The target is microsomal glutathione S-transferase 2-like from Comatulida, and the sequence shown may be a single domain of it.

Target sequence: MEEHVLPFVLPATVALLSSYQLAQFAMKVGKARAKFKVKPPATEGDPGFIRAFRAHQNSLEFAPIFLTSHTVASIYFHPVAASVVSLVYIYGRHLYFEGYCHETDERLPGFRLSTKALKALIAMGITGVSLGALKYYAGIDLKKSAMDAISNYWS

Starting binder, a minibinder of 64 residues: MSLGSFVVETQEAFDDNLNEEEKKILEKLAEVLDKAFDDDVDDDDFDEAFEEWLDAIGDAFSSA

Modelled complex:
């Protein structure tokens, strides 16, 4: 067996950590319903409930963007570099939710940090895909030219 | 060590076959990442770094 270092175990674990965090946010919204007496399916009521509900909803809105960017950057750029930046995103989301639950303006440090990390992941992902495309399509052009030359020779 | 330097040095250690245009893409990426996390950088300076990064990508494809 060659090296058993699975370069994608770390980004897979980070993706699961993000999913667990979102589940914890959903559970905290449920606890907020009991605390602030807001029955399903209502999404309005006590400001304390609304802050928790909005913090979770914003995190859900960004989750597909994060998971796509994290996955692409991990595969096409570098799994360790992408995971480090993704952990910063996850920490930013923690600050966002906890701040928002306490007071509306306290969400902003976490929002800024998670947004910075997400921009970094997107830029890393685009760079990784671009480098991969440059290598792959240059290789195809050479292979096609060689195959055409061989075909012409035998025809 | 800045975030941009960390990210770029990690990628350069990972890939030994970077040509000069690909190294330029990584250099411009590092500038974008560092400016993204610098609260003292204004939007115009960030936008300039972002455009230079896109230009480096475009130049590499034009040369490919």
């Amino acid at each position: 067996m060659e090296e058993h270092v699975l370069p994608f175990v770390l980004p897979a674990t980070v993706a699961l950590l993000s999913s667990y965090q979102l589940a914890q946010f959903a559970m905290k919204v449920g606890k907020a319903r009991a605390k602030f007496k807001v029955k399903p399916p209502a999404t309005e009521g006590d400001p304390g409930f609304i802050r928790a509900f909005r913090a979770h909803q914003n995190s859900l809105e960004f989750a597909p963007i994060f998971l796509t960017s994290h996955t692409v950057a991990s595969i096409y750029f570098h799994p360790v570099a992408a995971s480090v930046v993704s952990l910063v995103y996850i920490y930013g989301r923690h600050l966002y939710f906890e701040g928002y639950c306490h007071e509306t303006d306290e969400r902003l440090p976490g929002f800024r940090l998670s947004t910075k990390a997400l921009k970094a992941l997107i830029a890393m992902g685009i760079t990784g895909v671009s480098l991969g495309a440059l290598k792959y399509y240059a290789g195809i052009d050479l292979k096609k030219s060689a195959m055409d030359a061989i075909s012409n020779y035998w025809s | 060590m800045s975030l941009g330097s960390f990210v770029v040095e990690t990628q350069e250690a990972f890939d030994d076959n970077l040509n000069e245009e690909e190294k330029k893409i990584l250099e411009k990426l590092a500038e974008v990442l560092d400016k993204a996390f610098d609260d003292d950088v204004d939007d115009d300076d960030f936008d300039e770094a972002f455009e230079e990064w896109l230009d480096a990508i475009g130049d590499a494809f034009s040369s490919a």

Every structure, contact, gain, loss and neutral result reported here is a computational estimate; none was measured in an experiment.

Trial 1 combined the edits Q11V and L29Y in the starting design. The variant's predicted affinity for the target decreased, and by a large margin. In the starting design, Q11 on the binder's first helix lay against the target's F77, and L29 on the second helix sat among the target's F77, A123 and T127. The variant could not be placed on the target with confidence, so no new contacts can be read for V11 or Y29. The bulkier, aromatic tyrosine may have fitted poorly where leucine had been, but the two edits were not separated.

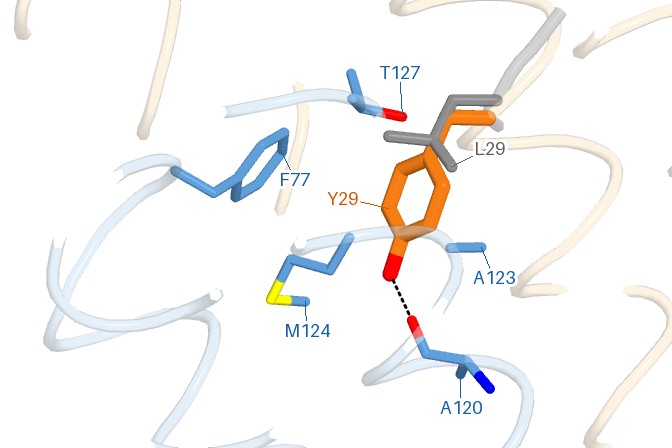
Close-up of the L29Y edit, with the old side chain in gray, the new one in orange and the target's F77, A120, A123, M124 and T127 in blue. Dashes in these pictures mark polar contacts in a single prediction; only those that persist from model to model count as bonds in the text.

Trial 2 returned to the starting design and combined E22T with L29K. Together these edits are predicted to leave the binder a much weaker binder. E22, on the second helix, had contacted the target's L131 and formed a salt bridge with its K135, while L29 had filled the same largely hydrophobic site as before. Threonine carries no charge to pair with K135, and lysine brings a charge to a site lined by F77 and A123; either change could have contributed. The model gave no reliable placement for the variant, so the contacts cannot divide the loss between them.

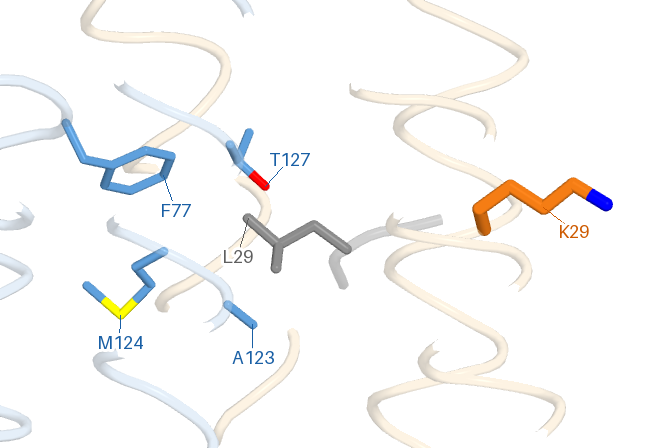
Close-up of the L29K edit, laid onto the earlier design's pose, with the target's F77, A123, M124 and T127.

Trial 3 combined W53F, on the third helix, with A64L, at the C-terminal end. It seems from the predictions that this variant binds the target more strongly than the running best, and both edits were carried forward. W53 had rested on the target's A123 and I126 and hydrogen-bonded to T127; F53 gave up that hydrogen bond but stayed against all three residues. A64 had made only marginal contact with the target's L134, whereas L64 covered it properly. The larger hydrophobic side chain at 64 probably helped, although the share of each edit is unknown. Elsewhere, the binder's F46 gained contact with the target's K119 and I57 with S130, while F6 lost V84 and L26 lost F77.

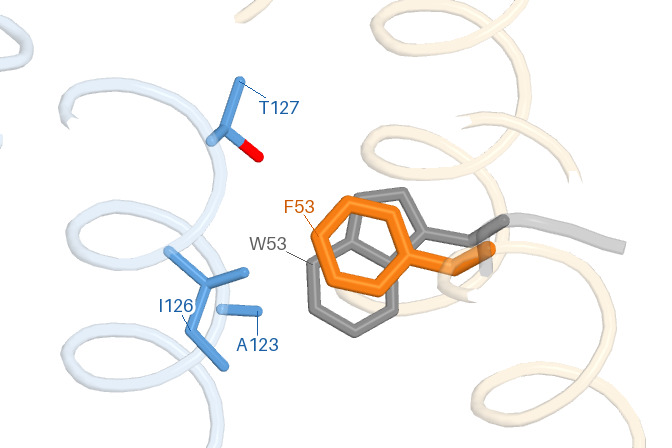
Close-up of the W53F edit, with the target's A123, I126 and T127.

Trial 4 combined Q11E and I57L. Within the binding region of the binder, this pair is predicted to disfavor binding strongly, and the running best was kept. E11 remained against the target's F77, as Q11 had been. On the third helix, I57 had contacted the target's S130, but L57 made only slight contact with S130 and I126, and the neighboring F53 lost A123. The weakened third-helix contacts are consistent with the loss, but they do not clear the new negative charge at position 11.

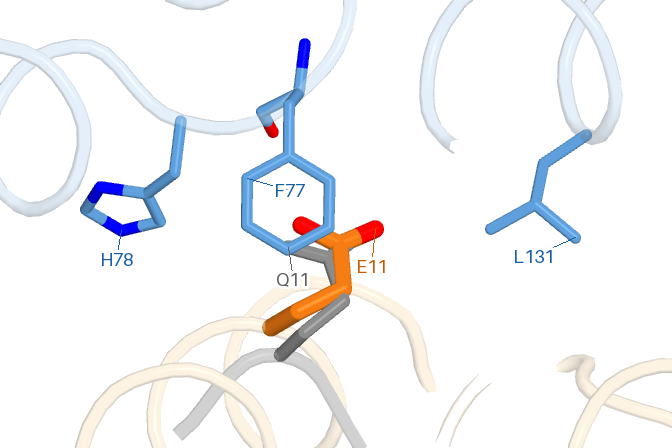
Close-up of the Q11E edit, with the target's F77, H78 and L131.

Trial 5 combined Q11N and D39E. Predicted affinity class for the pair: compromised, so neither edit was kept. The side chain of N11 hydrogen-bonded to the backbone of the target's F77 and also reached H78, which looks like an improvement on Q11. D39, in the loop after the second helix, had formed a salt bridge with the target's K116, and E39 held no lasting contact at all. Glutamate has the same charge but is longer, so the lost pairing may reflect a poorer fit in size. New contacts from F14 to the target's F77 and L131, and from F50 to A123, did not offset the decline.

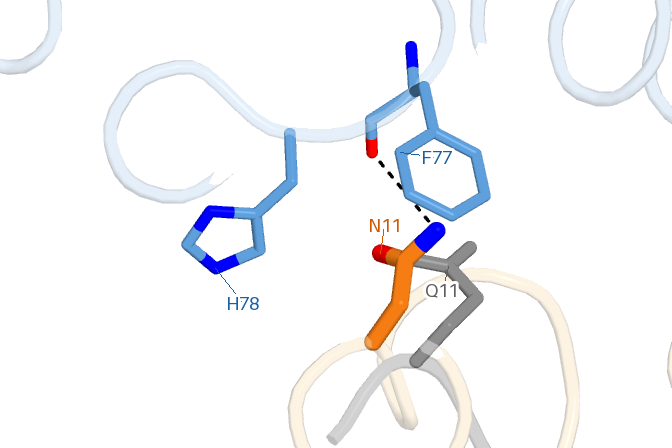
Close-up of the Q11N edit, with the target's F77 and H78.

Trial 6 combined F37W, near the end of the second helix, with D43R, on the third. The computed result was likely a poorer binder than the running best, which stood unchanged. F37 had lain across the target's K116, A117 and A120. W37 kept the first two, exchanged A120 for V88, and made a hydrogen bond to K116 through its own backbone. D43 had only grazed the target's K119, and R43 made no steady contact. Placing a positive charge near that lysine may have been unfavorable, but the effect of the tryptophan was not isolated.

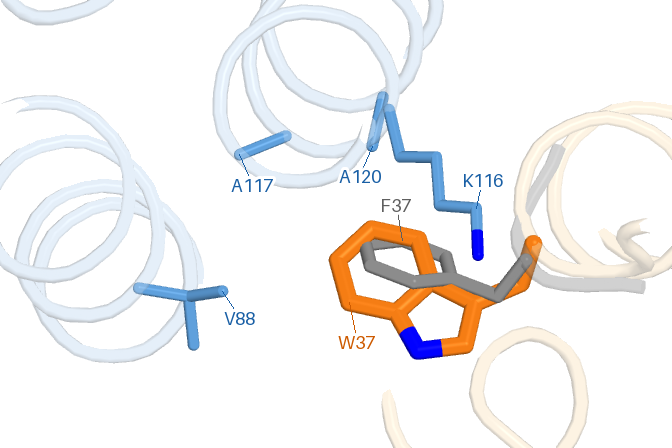
Close-up of the F37W edit, with the target's V88, K116, A117 and A120.

Trial 7 combined F6W and F14Q, both on the first helix. The variant's predicted affinity for the target increased, and both edits entered the running best. F6 had no steady contact with the target by this stage, whereas W6 settled on the target's A81 and V84. F14 had only skimmed H78; Q14 contacted it more fully, and its side chain hydrogen-bonded to the backbone of F77. The gain may reflect a large aromatic side chain meeting small hydrophobic residues, a polar one finding a hydrogen-bond partner, or both.

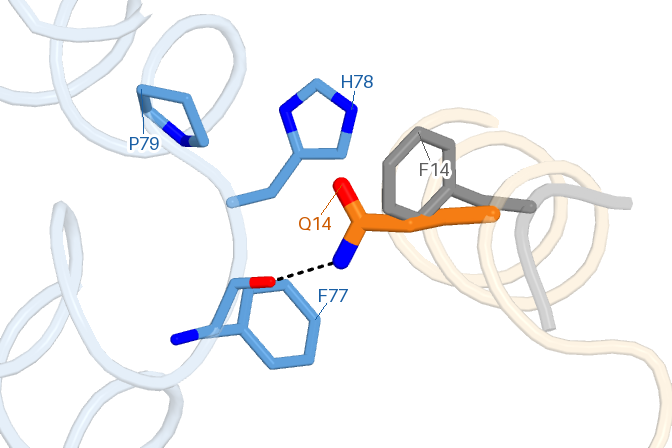
Close-up of the F14Q edit, with the target's F77, H78 and P79.

Trial 8 tested L64I alone. The edit is predicted to leave an equally good binder, and L64 was retained. L64 had covered the target's L134, Y137 and A138, and I64 kept the first two while losing A138. The two side chains are similar in size and equally hydrophobic, which probably explains why so little changed.

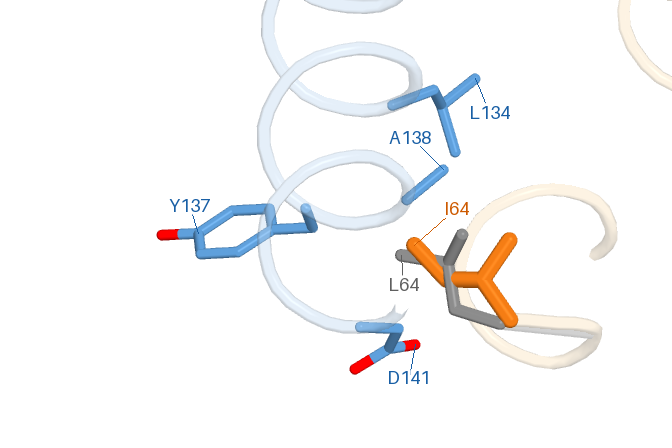
Close-up of the L64I edit, with the target's L134, Y137, A138 and D141.

Trial 9 tested T10L alone, on the first helix. It seems from the predictions that the variant binds the target more strongly than the running best, and L10 was carried forward. T10 had contacted only the target's H78, and L10 kept that contact and added A81. Because this was a single edit, the predicted gain belongs to it, probably through the extra hydrophobic surface. Q11 also gained the target's L131, while F37 lost A120.

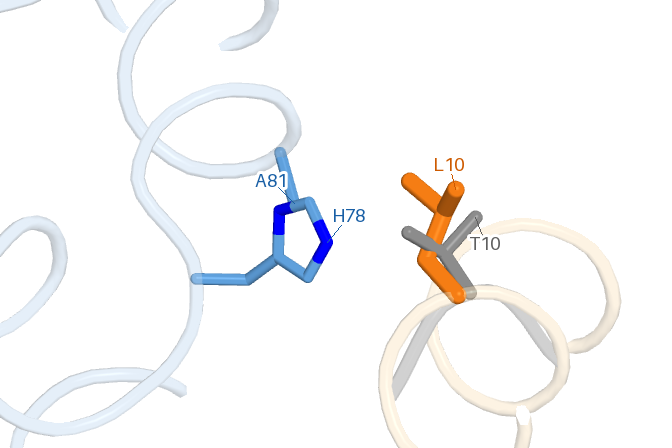
Close-up of the T10L edit, with the target's H78 and A81.

Trial 10 combined D15N and L29K. Within the binding region, the pair is predicted to disfavor binding strongly, and it was dropped. D15, in the loop after the first helix, had formed a salt bridge with the target's K135, which uncharged asparagine cannot do. L29 had again been surrounded by the target's F77, A123, M124 and T127. As no trustworthy pose was obtained, the damage cannot be assigned to either edit.

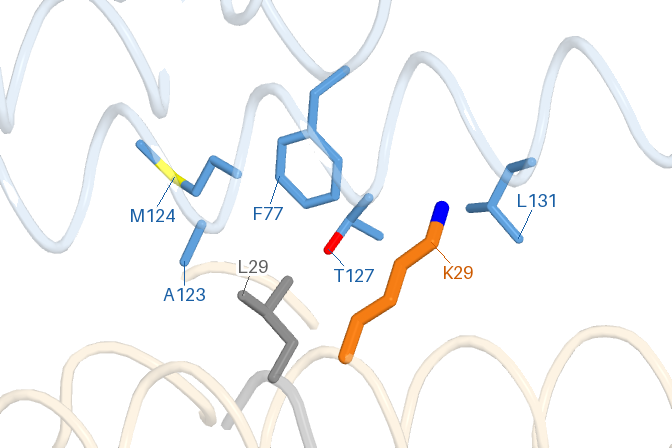
Close-up of the L29K edit, laid onto the earlier design's pose, with the target's F77, A123, M124, T127 and L131.

Trial 11 combined V7G and I25S. Predicted affinity class for the pair: severely compromised, and the running best remained in place. V7, on the first helix, had contacted the target's F77 and M124, and I25, on the second, had only brushed T127, L131 and L134. Glycine has no side chain with which to fill the space left by valine, a likely part of the loss. The variant's position on the target was too uncertain to show more.

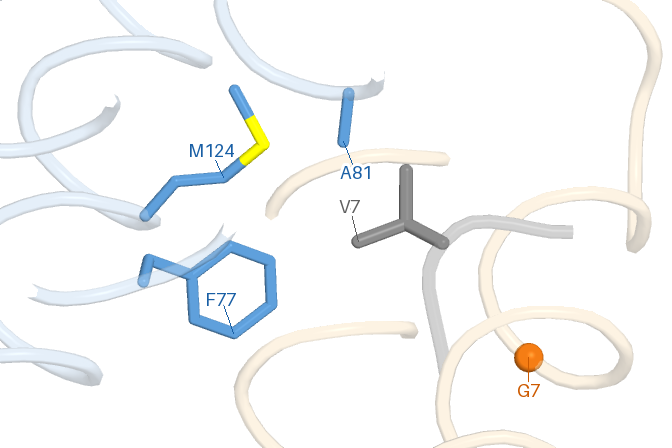
Close-up of the V7G edit, laid onto the earlier design's pose, with the target's F77, A81 and M124.

Trial 12 combined L29D and A36L, both on the second helix. The computed result was likely a far poorer binder than the running best, and neither edit was kept. L29 had contacted the target's F77, A123, M124 and T127, and A36 had lightly touched K116. A negative charge among F77, A123 and M124 is a plausible cause, but A36L was not tested separately, and the variant's contacts could not be modelled reliably.

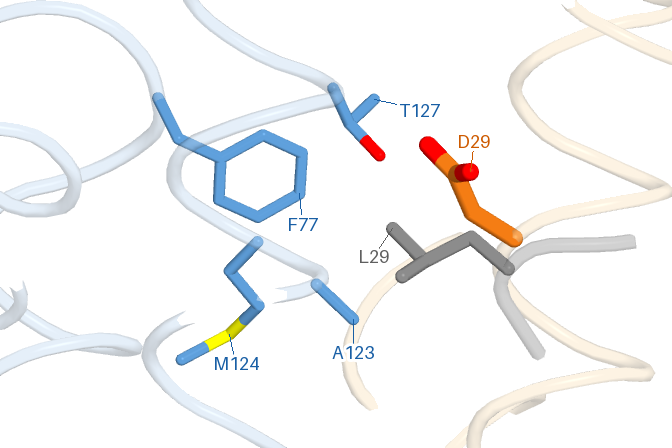
Close-up of the L29D edit, laid onto the earlier design's pose, with the target's F77, A123, M124 and T127.

Trial 13 combined L33Y, on the second helix, with F61Q, on the third. The variant's predicted affinity for the target decreased, and L33 and F61 were kept. L33 had covered the target's A120 and M124; Y33 lost M124, although its side chain hydrogen-bonded to the backbone of A120. F61 had spread over S130, A133, L134 and Y137, of which Q61 kept only L134. The loss of hydrophobic contact, most extensive at 61, probably outweighed the new hydrogen bond.

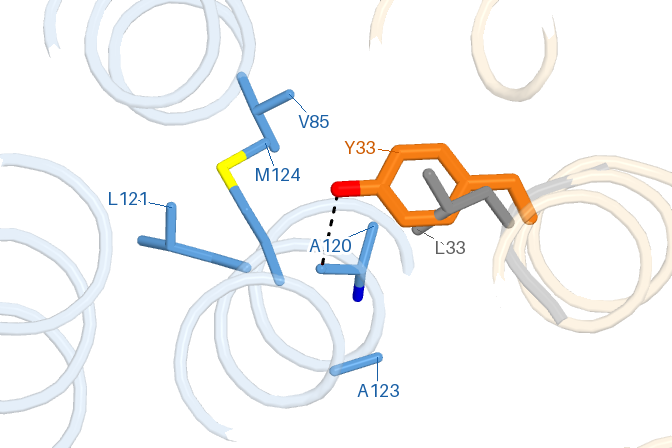
Close-up of the L33Y edit, with the target's V85, A120, L121, A123 and M124.

Trial 14 combined L10F and Q11L. Together they are predicted to leave the binder a much weaker binder, so both were rejected. F10 kept the target's H78 but lost A81, and L11 kept F77 but lost L131. The disturbance spread along the first helix: W6 lost A81 and V84, and V7 lost M124. A new salt bridge between E22 and the target's K135 did not compensate. Phenylalanine may be too bulky at position 10, but the change at 11 came with it.

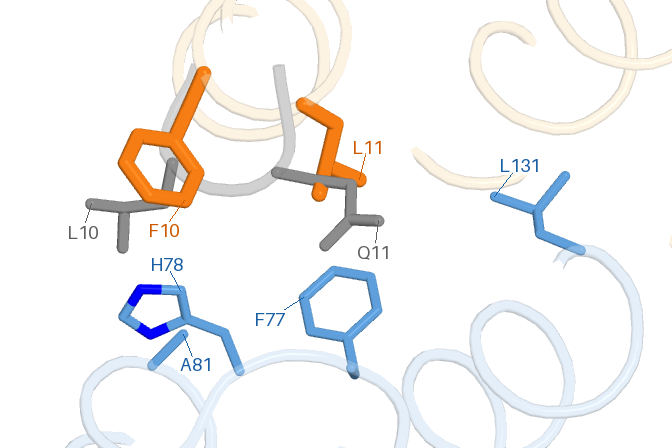
Close-up of the Q11L and L10F edits, with the target's F77, H78, A81 and L131.

Trial 15 combined Q11K and L29T. It seems from the predictions that this variant binds the target more strongly than the running best, and both edits were carried forward. K11 gave up L131 but stayed against F77, and its side chain hydrogen-bonded to the backbone of the target's Y76 and F77. L29 had contacted F77, A123, M124 and T127, whereas T29 touched only T127 and added a hydrogen bond to it. Polar pairing may therefore have made up for the lost hydrophobic contact, though the two edits were not separated. Elsewhere, V7 gained A81, L26 gained L131 and L64 gained A138, while W6 lost A81 and Q14 lost its hydrogen bond to F77.

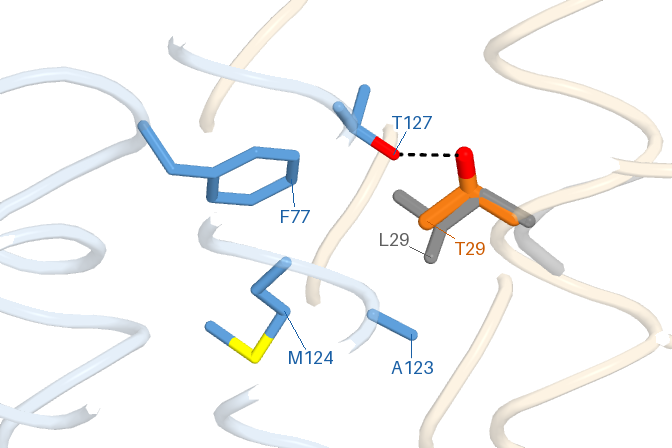
Close-up of the L29T edit, with the target's F77, A123, M124 and T127.

Trial 16 combined E22R and L64W. Within the binding region, the pair is predicted to disfavor binding, and it was not adopted. R22 kept the target's L131 and added L134, but it placed a positive charge in the neighborhood of K135, a possible source of repulsion. W64 exchanged L134 and A138 for Y137 alone. Either edit could account for the decline.

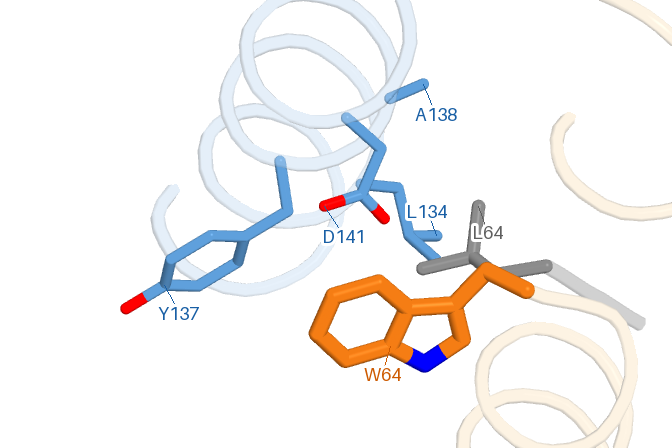
Close-up of the L64W edit, with the target's L134, Y137, A138 and D141.

Trial 17 combined K11L and T29N. Predicted affinity class for the pair: severely compromised, and the running best was unchanged. L11 still lay against F77 but lost the hydrogen bonds that K11 had made to the backbone of Y76 and F77. N29 preserved both the contact and the hydrogen bond to T127. The clearest local loss was thus at position 11, although the contacts do not rule out a cost from asparagine.

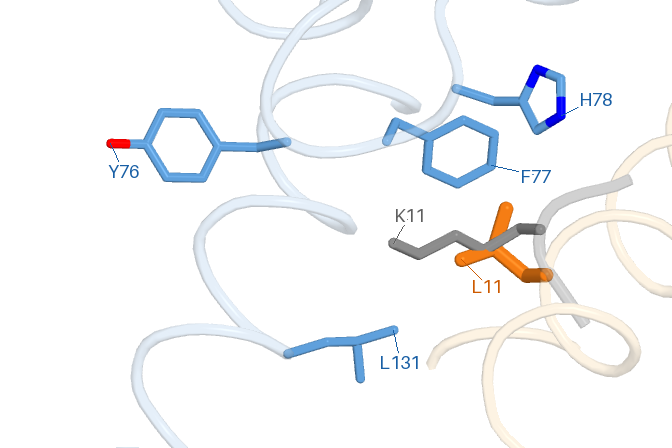
Close-up of the K11L edit, with the target's Y76, F77, H78 and L131.

The overall best was the design from trial 15, predicted to be a far better binder than the starting design. It carries F6W, T10L, Q11K, F14Q, L29T, W53F and A64L, and its interface was modelled with confidence.

Final binder: MSLGSWVVELKEAQDDNLNEEEKKILEKTAEVLDKAFDDDVDDDDFDEAFEEFLDAIGDAFSSL

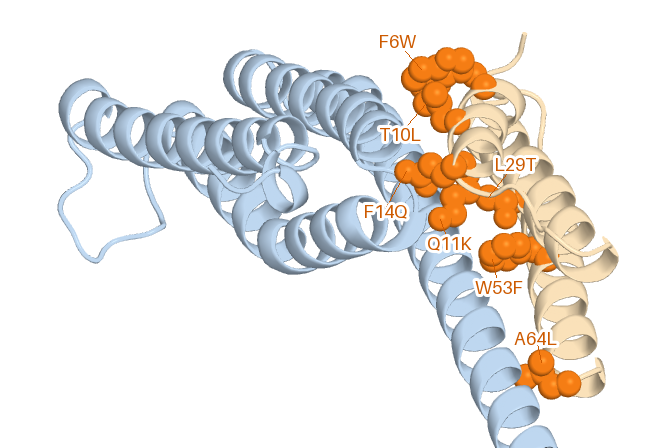
The whole final complex, with the target in pale blue, the binder in pale orange and the side chains that differ from the start as orange spheres.

For this target, the predictions favor a first helix that is hydrophobic at 6, 7 and 10 and polar at 11 and 14. Leucine at 10 has the firmest support, having been tested alone; it reaches the target's H78 and A81. Tryptophan at 6 and glutamine at 14 were favored as a pair. At 11, lysine was the only replacement in a favored variant, while valine, glutamate, asparagine and leucine all appeared in disfavored ones, always alongside another edit.

On the second helix, threonine at 29 suits the target's T127. Tyrosine, lysine, aspartate and asparagine there all accompanied large predicted losses, again never alone. Leucine at 33 and phenylalanine at 37 cover the target's A120, M124, V88, K116 and A117, and replacing either coincided with a decline.

The third helix and the C-terminal end call for hydrophobic side chains: phenylalanine at 53 and 61, isoleucine at 57, and leucine at 64, where isoleucine served about equally well. Acidic residues at 15 and 39 pair with the target's K135 and K116 and are best retained. The predictions advise against adding positive charge near K116, K119 and K135, and against trimming the hydrophobic residues that face F77, M124 and L134, unless, as at 29, a polar replacement finds a partner of its own.